Substitutions in an antibody Fv against an RlpA-like barrel

A surface made mostly of loops poses a mixed chemical problem: lysines need compensation if buried, polar groups need partners to replace water, and hydrophobic side chains need closely fitting cover. The target here, an RlpA-like double-psi beta-barrel domain-containing protein from Bacillales, presents all three.

Target sequence: MTAAVGEGSPYKCGQVLQIKNVSIPNPKEILVVVVDEVKGFPQNKLNLHEKAFEALGSKTSVGTIKIEITSVLH

Starting Fv: VH: QVQLQQWGAGLLKPSETLSLTCAVYGVSLGLIHDYWIRQPPGKGLEWIGEIDQSGSTDYNPSLKSRVTISVDTSKNQFSLKLSSVTAADTAVYYCARREGDKLPDGGDLEEIWGQGTMVTVSS VL: DIQMTQSPSSLSASVGDRVTITCRASQSIGLSLNWYQQKPGKAPKLLIYAIDDLASGVPSRFSGSGSGTDFTLTISSLQPEDFATYYCQQIVGYLWTFGQGTKLEIK

Predicted starting complex, target first:
């Protein structure tokens, strides 16, 4: 389960984030590893791998979901 | 900028197969999901189904036995077939593309619709 | 299936009015609600996604609120181009469903 961040994000490659899908009525939580920084990607967003998006309980066809970062684990 | 154009026969007899095609012009920059939606005259919107660029589909359960959505990535086109039509299938049919996640202009989600095709099934 | 019920079915308002349209889901959908605007003879246009995020190019007079089962679309100062039918949509279920629509007419 992986994610990318924007340049200047408070999160760094190699960090493990616990994230929660707050867009669904019974929020699911997963762990993701930050594996990339993308120039021009917004600092307040995570670019989730398709499998991570689905593991959070939403179809990728919804396009975007709201998340909460509940923990930063090293 | 992405634009969608759709075409297909607009007048059918009962039991025929509805066949519509949607062509996408322009460069899609996000994750792509393509949709068909219909709207009976004077009524609301009904989701028919969707397809991703790998060919994976989801269909409205009430239509699933009669519907096929296909994609041709080499032509940047996707299509709808609805078999065994009746007068209840009379509607405007829309194609749409949703792009998510990887938009370089800071937007989270883009959704562009085709112009619509009125399909009439004679009674 | 999740049914979406809009209120009112139609309304008339004057330019400059504050307009509120509501949408109720038959069960909780969390934050998984979109709003669409459809003008006569045209395809629907995505207006708001995820309850309160404006789609690209949508004027700031449009806003959304709510959670769970009760949701609101607000137009803070109605303009002539806002004459349209508005639909809510839930996207939490396998089957995505729309409300029946609210027709907004200008007096």
């Amino acid at each position: 389960m992986t994610a990318a961040v924007g340049e200047g994000s408070p999160y760094k490659c190699g960090q493990v984030l616990q994230i929660k899908n707050v867009s669904i009525p019974n929020p699911k939580e997963i762990l993701v590893v930050v594996v990339d920084e993308v120039k021009g990607f917004p600092q307040n967003k995570l670019n989730l791998h398709e499998k991570a998006f689905e593991a959070l309980g939403s179809k990728t066809s919804v396009g975007t979901i709201k998340i909460e970062i509940t923990s930063v684990l090293h | 900028q992405v634009q969608l154009q759709q075409w297909g026969a607009g007048l059918l007899k009962p039991s025929e197969t509805l066949s519509l095609t949607c062509a996408v012009y322009g460069v899609s920059l996000g994750l792509i999901h393509d949709y068909w939606i219909r709207q009976p005259p004077g009524k609301g919107l009904e989701w028919i189904g969707e397809i991703d660029q790998s060919g994976s589909t989801d269909y409205n359960p009430s239509l699933k036995s009669r519907v096929t959505i296909s994609v041709d990535t080499s032509k940047n086109q996707f299509s709808l077939k609805l078999s065994s039509v009746t007068a209840a299938d009379t509607a405007v049919y829309y194609c749409a593309r949703r792009e998510g996640d990887k938009l370089p202009d800071g937007g989270d989600l883009e959704e562009i619709w085709g112009q619509g095709t009125m399909v009439t099934v004679s009674s | 299936d999740i049914q979406m019920t809009q209120s009112p079915s139609s309304l008339s308002a004057s330019v400059g009015d504050r307009v509120t349209i509501t949408c109720r889901a038959s069960q909780s959908i969390g934050l998984s609600l979109n709003w669409y605007q459809q003008k006569p003879g045209k395809a629907p246009k995505l207006l708001i996604y995820a309850i309160d995020d404006l789609a690209s190019g949508v004027p700031s007079r449009f806003s959304g609120s709510g959670s769970g089962t009760d949701f609101t679309l607000t137009i803070s100062s109605l303009q002539p181009e806002d004459f349209a039918t508005y639909y809510c949509q839930q996207i939490v279920g396998y089957l995505w469903t729309f409300g029946q629509g609210t027709k907004l007419e200008i007096k």

All structures and outcomes are computed, with each variant judged by a structure predictor's interface score and none by experiment. Each variant is built on and compared with the reference, the best design so far. Numbering is sequential along each chain. Binder residues are marked VH or VL; unmarked residues are the target's.

1. VL G30F/S32Y/D53S is predicted to impair binding severely. In the reference, VL G30 grazes the S23–P25 loop, VL S32 hydrogen-bonds to the S23 backbone, and VL D53 forms a salt bridge with K66. The variant has no reliable pose, so crowding by the rings and loss of the charge are only possible causes.

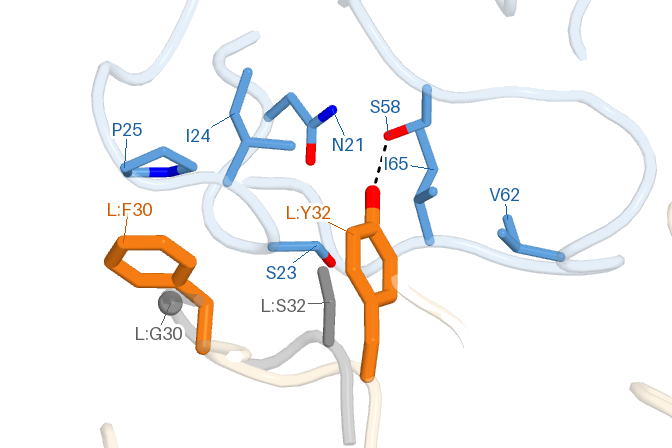
VL S32Y and G30F near target S23, I24 and P25, with old side chains gray, new ones orange and target residues blue. Each close-up shows one of several predicted models, with close polar atoms joined by dashes; only those that persist from model to model count as bonds in the text.

2. VL I91F/Y94K is far inferior by the score. In the starting CDR-L3, VL I91 rests against V62 and the VL Y94 backbone hydrogen-bonds to K59. Phenylalanine may be too bulky, and the new lysine may repel K59, but the model cannot place this variant with confidence.

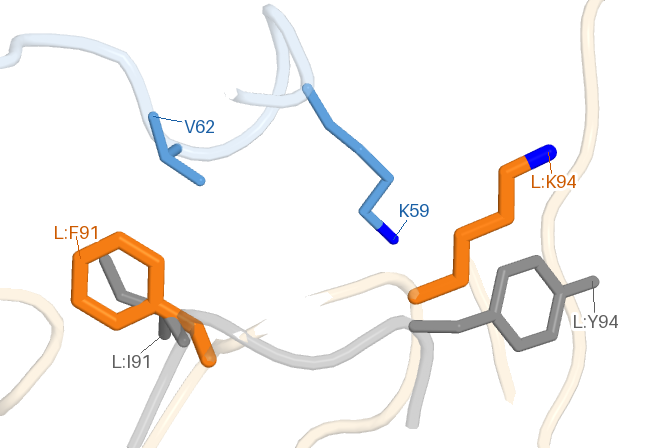
VL I91F and Y94K with target K59 and V62, the variant overlaid on the reference pose.

3. VH H33F/R98K/K102F with VL I29V is predicted to impair binding. VH F33 still covers T60 and S61 but cannot hydrogen-bond to T60, and VH K98 loses arginine's bond to the S61 backbone. VH G106 and VL Y49 also let go of K45 and T64. These losses apparently outweigh the new contacts of VH F102 with N47 and L48. VL 29 stays peripheral.

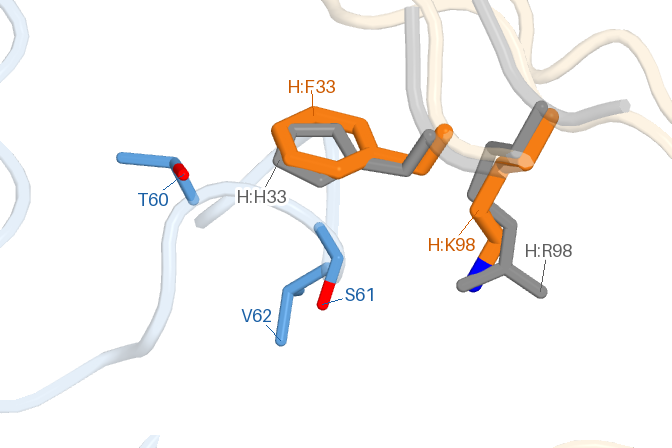
VH H33F and R98K beside target T60, S61 and V62.

4. VH D108E with VL Y49F/I91R scores far below the reference. Two substitutions are conservative: VH 108, which pairs with K45, keeps its charge, and VL 49, against T64, keeps its ring. Arginine at VL 91 puts a charge where isoleucine meets hydrophobic V62, a plausible liability, though no dependable pose confirms it.

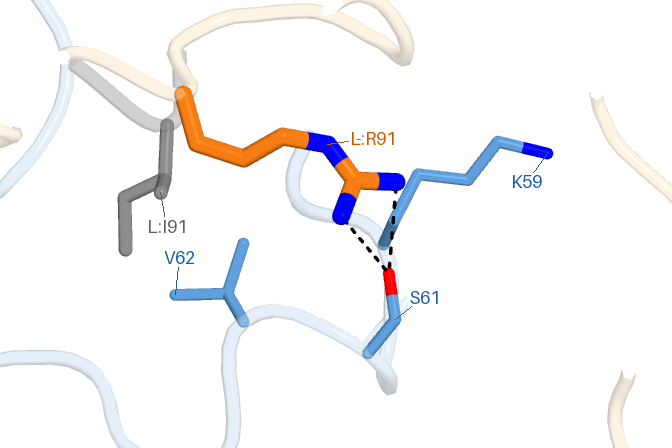
VL I91R with target K59, S61 and V62.

5. VH K102V/L109E with VL G30T/D53K is predicted to impair binding greatly. VH K102 has no stable contact to lose and VL G30 very little. However, glutamate replaces the leucine lying on G63, and lysine replaces an acidic partner of K66. Charge burial and repulsion are both possible; the pose is unresolved.

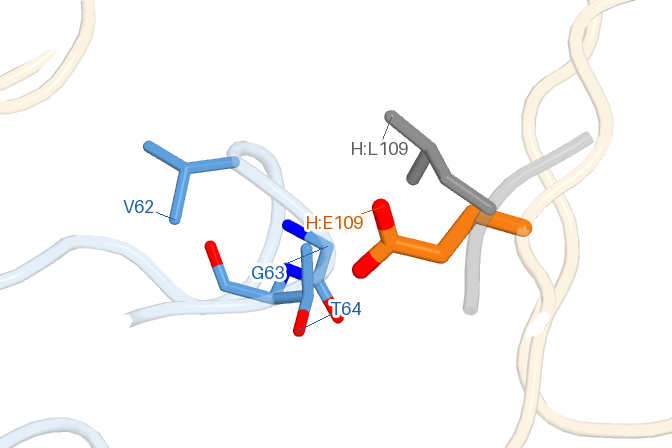
VH L109E near target V62, G63 and T64, the variant overlaid on the reference pose.

6. VH D108Y with VL L31D/A50D/D53Y is much inferior by the score. It removes acids paired with K45 and K66, along with the leucine that covers V22, S23 and K66. The new aspartates at sites near K66 evidently do not compensate, and the docking is too uncertain to show their contacts.

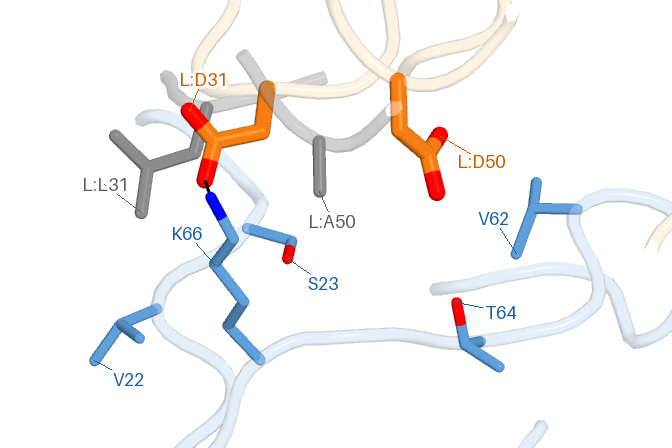
VL L31D and A50D near target V22, S23 and K66.

7. For VH G100N with VL S32T, the prediction is sharply impaired binding. VH G100 just brushes G63, so asparagine may lack room or strain CDR-H3. Threonine keeps the hydroxyl that VL S32 offers to S23 but adds a branch. Without a trustworthy pose, the loss remains unexplained.

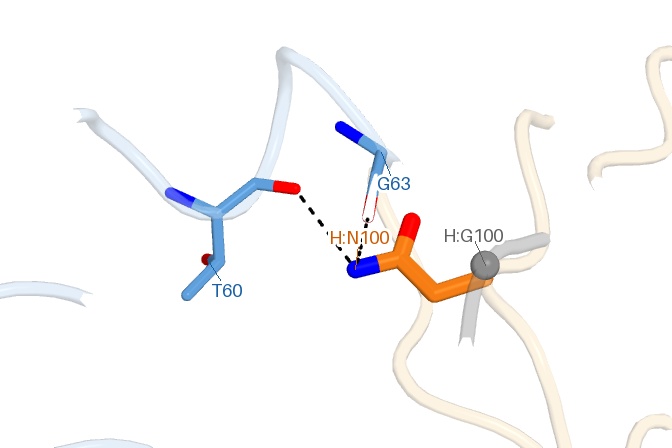
VH G100N near target T60 and G63.

8. VH G106Y with VL Y49V/A50R/D53P is far inferior by the score. The reference has the VH G106 backbone bonded to K45, VL Y49 against T64, and VL A50 and D53 by K66. Adding arginine while removing an acid could repel that lysine, and proline could distort CDR-L2. No convincing pose emerges.

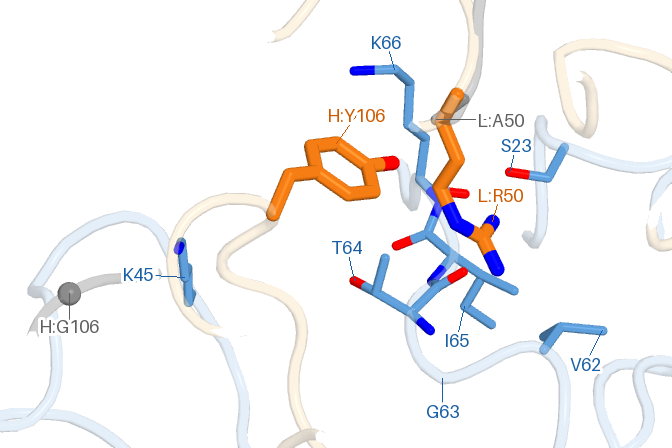
VH G106Y and VL A50R near target K45, T64 and K66, the variant overlaid on the reference pose.

9. VH R98V with VL S28L/I91V is predicted to impair binding heavily. Valine cannot reproduce the VH R98 hydrogen bond to the S61 backbone, also lost in variant 3. VL 28 grows at the edge of P25, and VL 91 shrinks beside V62. The pose is uncertain and the effects cannot be separated.

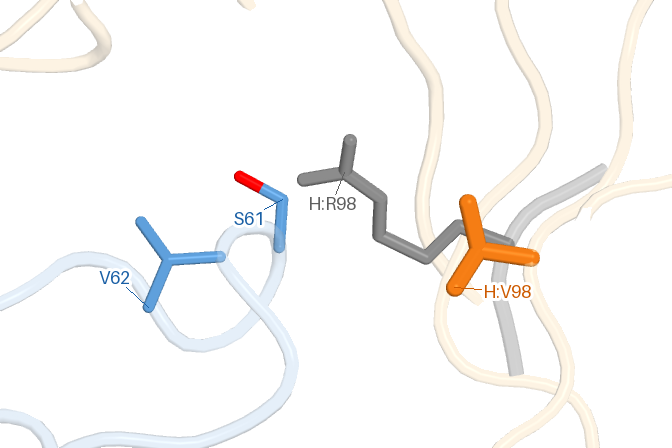
VH R98V with target S61 and V62, the variant overlaid on the reference pose.

10. VH K102Y/L103N/P104A with VL S32E is predicted to improve binding. These CDR-H3 positions go from almost no contact to an extensive fit. VH Y102 lies against L48, E50, F53 and T60, VH N103 hydrogen-bonds to N47, and VH A104 meets L48 and I67. Their backbones pair with L48, I65 and L46, respectively; removing proline frees a backbone NH, which may help. VL E32 trades its S23 bond for one to S58 and packs against S23 and V62. The gains seem to outweigh lost contacts with K45, I24 and V62 elsewhere, and all four substitutions enter the reference.

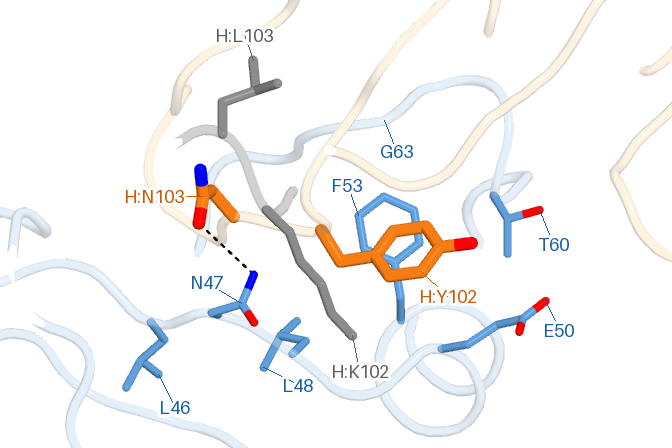
VH L103N and K102Y with target N47, L48, E50 and F53, the old binder overlaid on the new pose.

11. VH S56R/D105N with VL I51A is superior by the score and becomes the reference. VH N105 keeps its backbone pairing with I65, and now packs against N44 and I67 and hydrogen-bonds to their backbones. An amide can donate to carbonyls where aspartate cannot, which may explain the gain. VH H33 and Y35 also gain bonds to the S61 backbone. VH R56 only skims E54 and T60, and VL 51 stays out of contact.

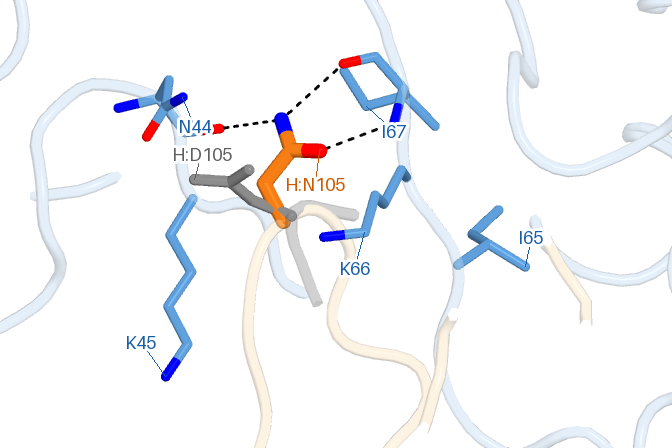
VH D105N with target N44, I65 and I67.

12. VH L31F with VL V92L is predicted to improve binding, and both are kept. VH F31 reaches G63, which the leucine did not, while VL L92 extends from P25 to I24 as well. VH Y102 and N103 also engage G63, although VH Y35 releases S61. Fuller nonpolar coverage is a plausible reason.

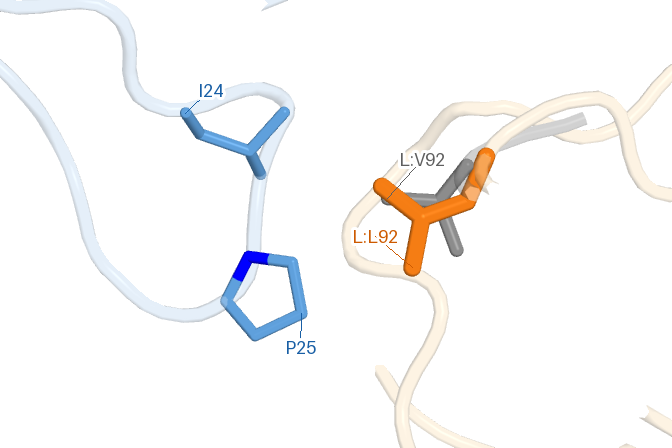
VL V92L beside target I24 and P25.

13. VH Y102N with VL I29M/G30L/E32L is markedly inferior by the score. VH N102 retains the L48 backbone pairing and contact with F53 and T60, but loses packing against L48, E50 and G63 and the bond to N47. VL L32 cannot bond to S58. VL M29 remains marginal, and new packing by VL L30 on S23–P25 does not offset the losses.

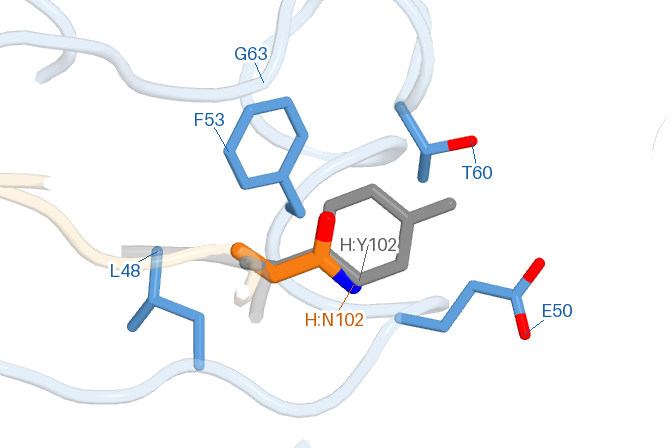
VH Y102N with target L48, E50, F53, T60 and G63.

14. VH E50D/N103V with VL G30Y is predicted to impair binding substantially. The shorter VH D50 loses both the K59 salt bridge and the S61 hydrogen bond, suggesting that reach matters as well as charge. VH V103 keeps its backbone pairing but not the side-chain bond to N47. VL Y30 covers S23–P25, while neighboring VL L31 loses its backbone bond to S23.

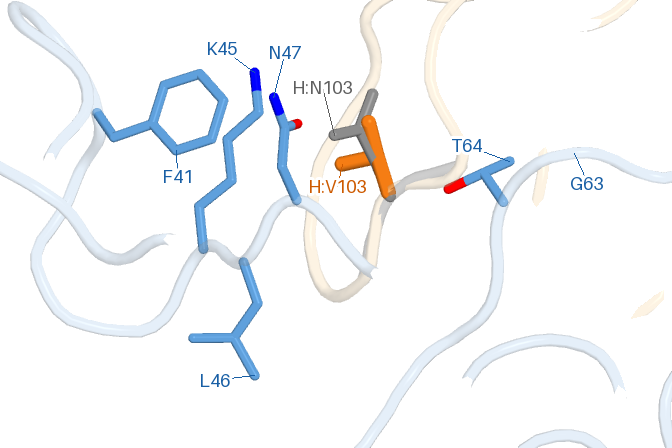
VH N103V near target K45, N47 and G63.

15. VH F31N/N103Q is about level by the score, so the reference stands. VH Q103 preserves the N47 bond and backbone pairing, suggesting that either amide serves, though it stops packing on K45. VH N31 loses G63. Salt bridges from VH R56 to E54 and VH D108 to K45 may compensate.

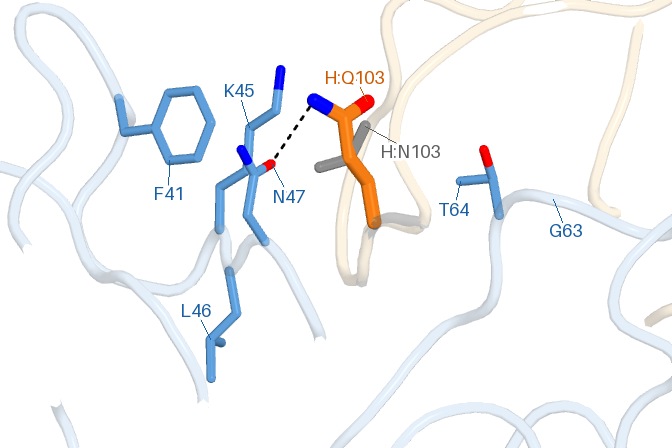
VH N103Q near target K45, N47 and G63.

16. VH H33Y with VL I91V/W96F is superior by the score, and all three carry forward. VH Y33 keeps the T60 hydrogen bond that phenylalanine lost in variant 3. VL V91 still meets V62, so the valine in variant 9 is not harmful in every setting. VL F96 shifts contact from S61 to K59, against which VH D58 now also packs. Closer enclosure of that lysine may contribute.

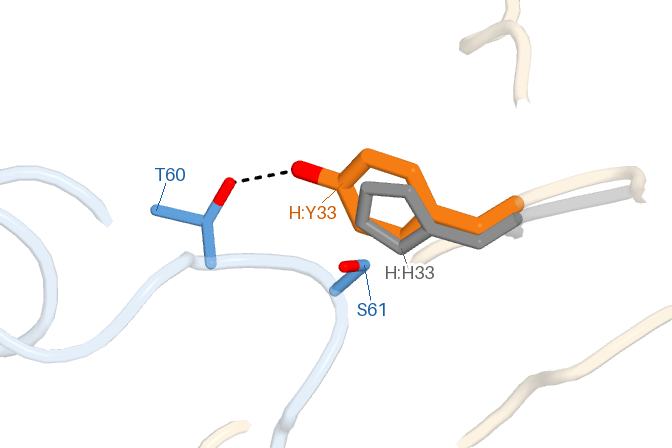
VH H33Y beside target T60 and S61.

17. VH G55E with VL Y94D/L95P leaves predicted binding essentially unchanged and is not kept. VL D94 exchanges a backbone hydrogen bond to K59 for a salt bridge, while VH D58 stops packing there. K59 already has two acidic partners, so another may add little. Neither VH 55 nor VL 95 makes lasting contact.

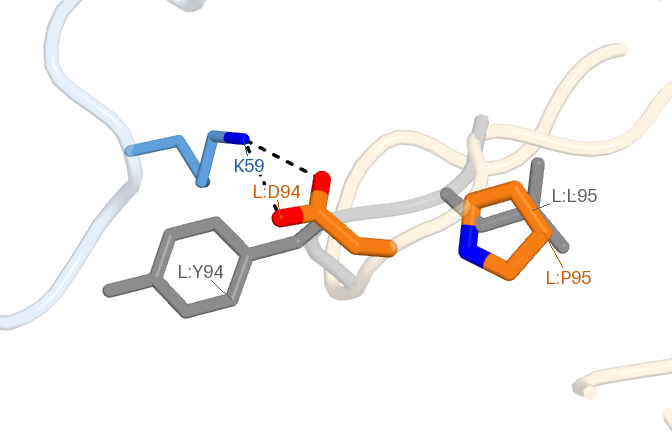
VL Y94D and L95P with target K59.

18. VH Q53E/G55E with VL G93S roughly ties the reference, which is retained. Both CDR-H2 positions remain clear of the target, and VL 93 only brushes K59 with either residue. VH Y102 loses its G63 contact without evident cost.

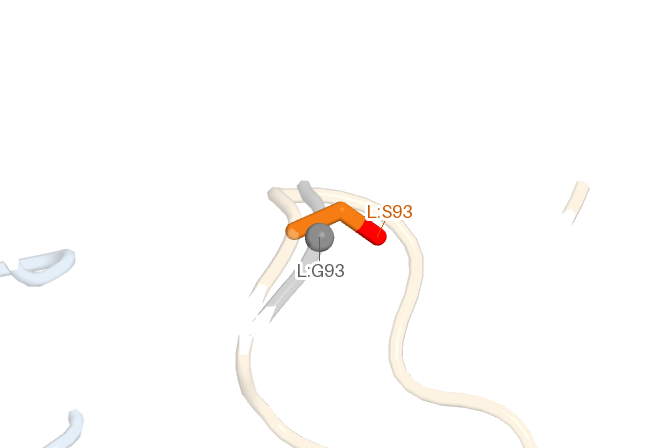
VL G93S, with no target residue close enough to draw.

The best design is variant 16, which combines VH L31F/H33Y/S56R/K102Y/L103N/P104A/D105N with VL S32E/I51A/I91V/V92L/W96F. It is far superior to the start by the score, and its interface is predicted with confidence.

Final Fv: VH: QVQLQQWGAGLLKPSETLSLTCAVYGVSLGFIYDYWIRQPPGKGLEWIGEIDQSGRTDYNPSLKSRVTISVDTSKNQFSLKLSSVTAADTAVYYCARREGDYNANGGDLEEIWGQGTMVTVSS VL: DIQMTQSPSSLSASVGDRVTITCRASQSIGLELNWYQQKPGKAPKLLIYAADDLASGVPSRFSGSGSGTDFTLTISSLQPEDFATYYCQQVLGYLFTFGQGTKLEIK

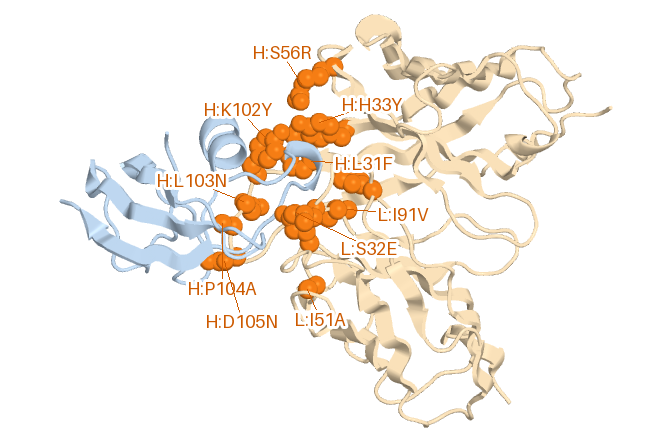
The final complex, with the target pale blue, the binder pale orange and side chains that differ from the start as orange spheres.

Because substitutions came in groups, preferences at single positions are inferences. The predictions favor a CDR-H3 that pairs its backbone with L46, L48, G63 and I65. They favor tyrosine at VH 102 over L48 and F53, an amide at VH 103 for N47, alanine at VH 104, and asparagine at VH 105 for the N44 and I67 backbones.

Around K59–S61, the favored partners are a hydrogen-bonding ring at VH 33, VH Y35 and R98, and the acids VH E50 and D58, with VL F96 against the lysine. VL D52 and D53 balance K66, and VL E32 bonds to S58. Aliphatic side chains suit VL 31 by S23, VL 91 on V62, VL 92 on I24 and P25, and VH 109 on G63.

The predictions argue against replacing VH R98 or VL D53, shortening VH E50, enlarging VL G30, putting bulk or charge at VL 91, and adding positive charge beside K59 or K66. Extra acids at noncontacting CDR-H2 positions bring no predicted benefit.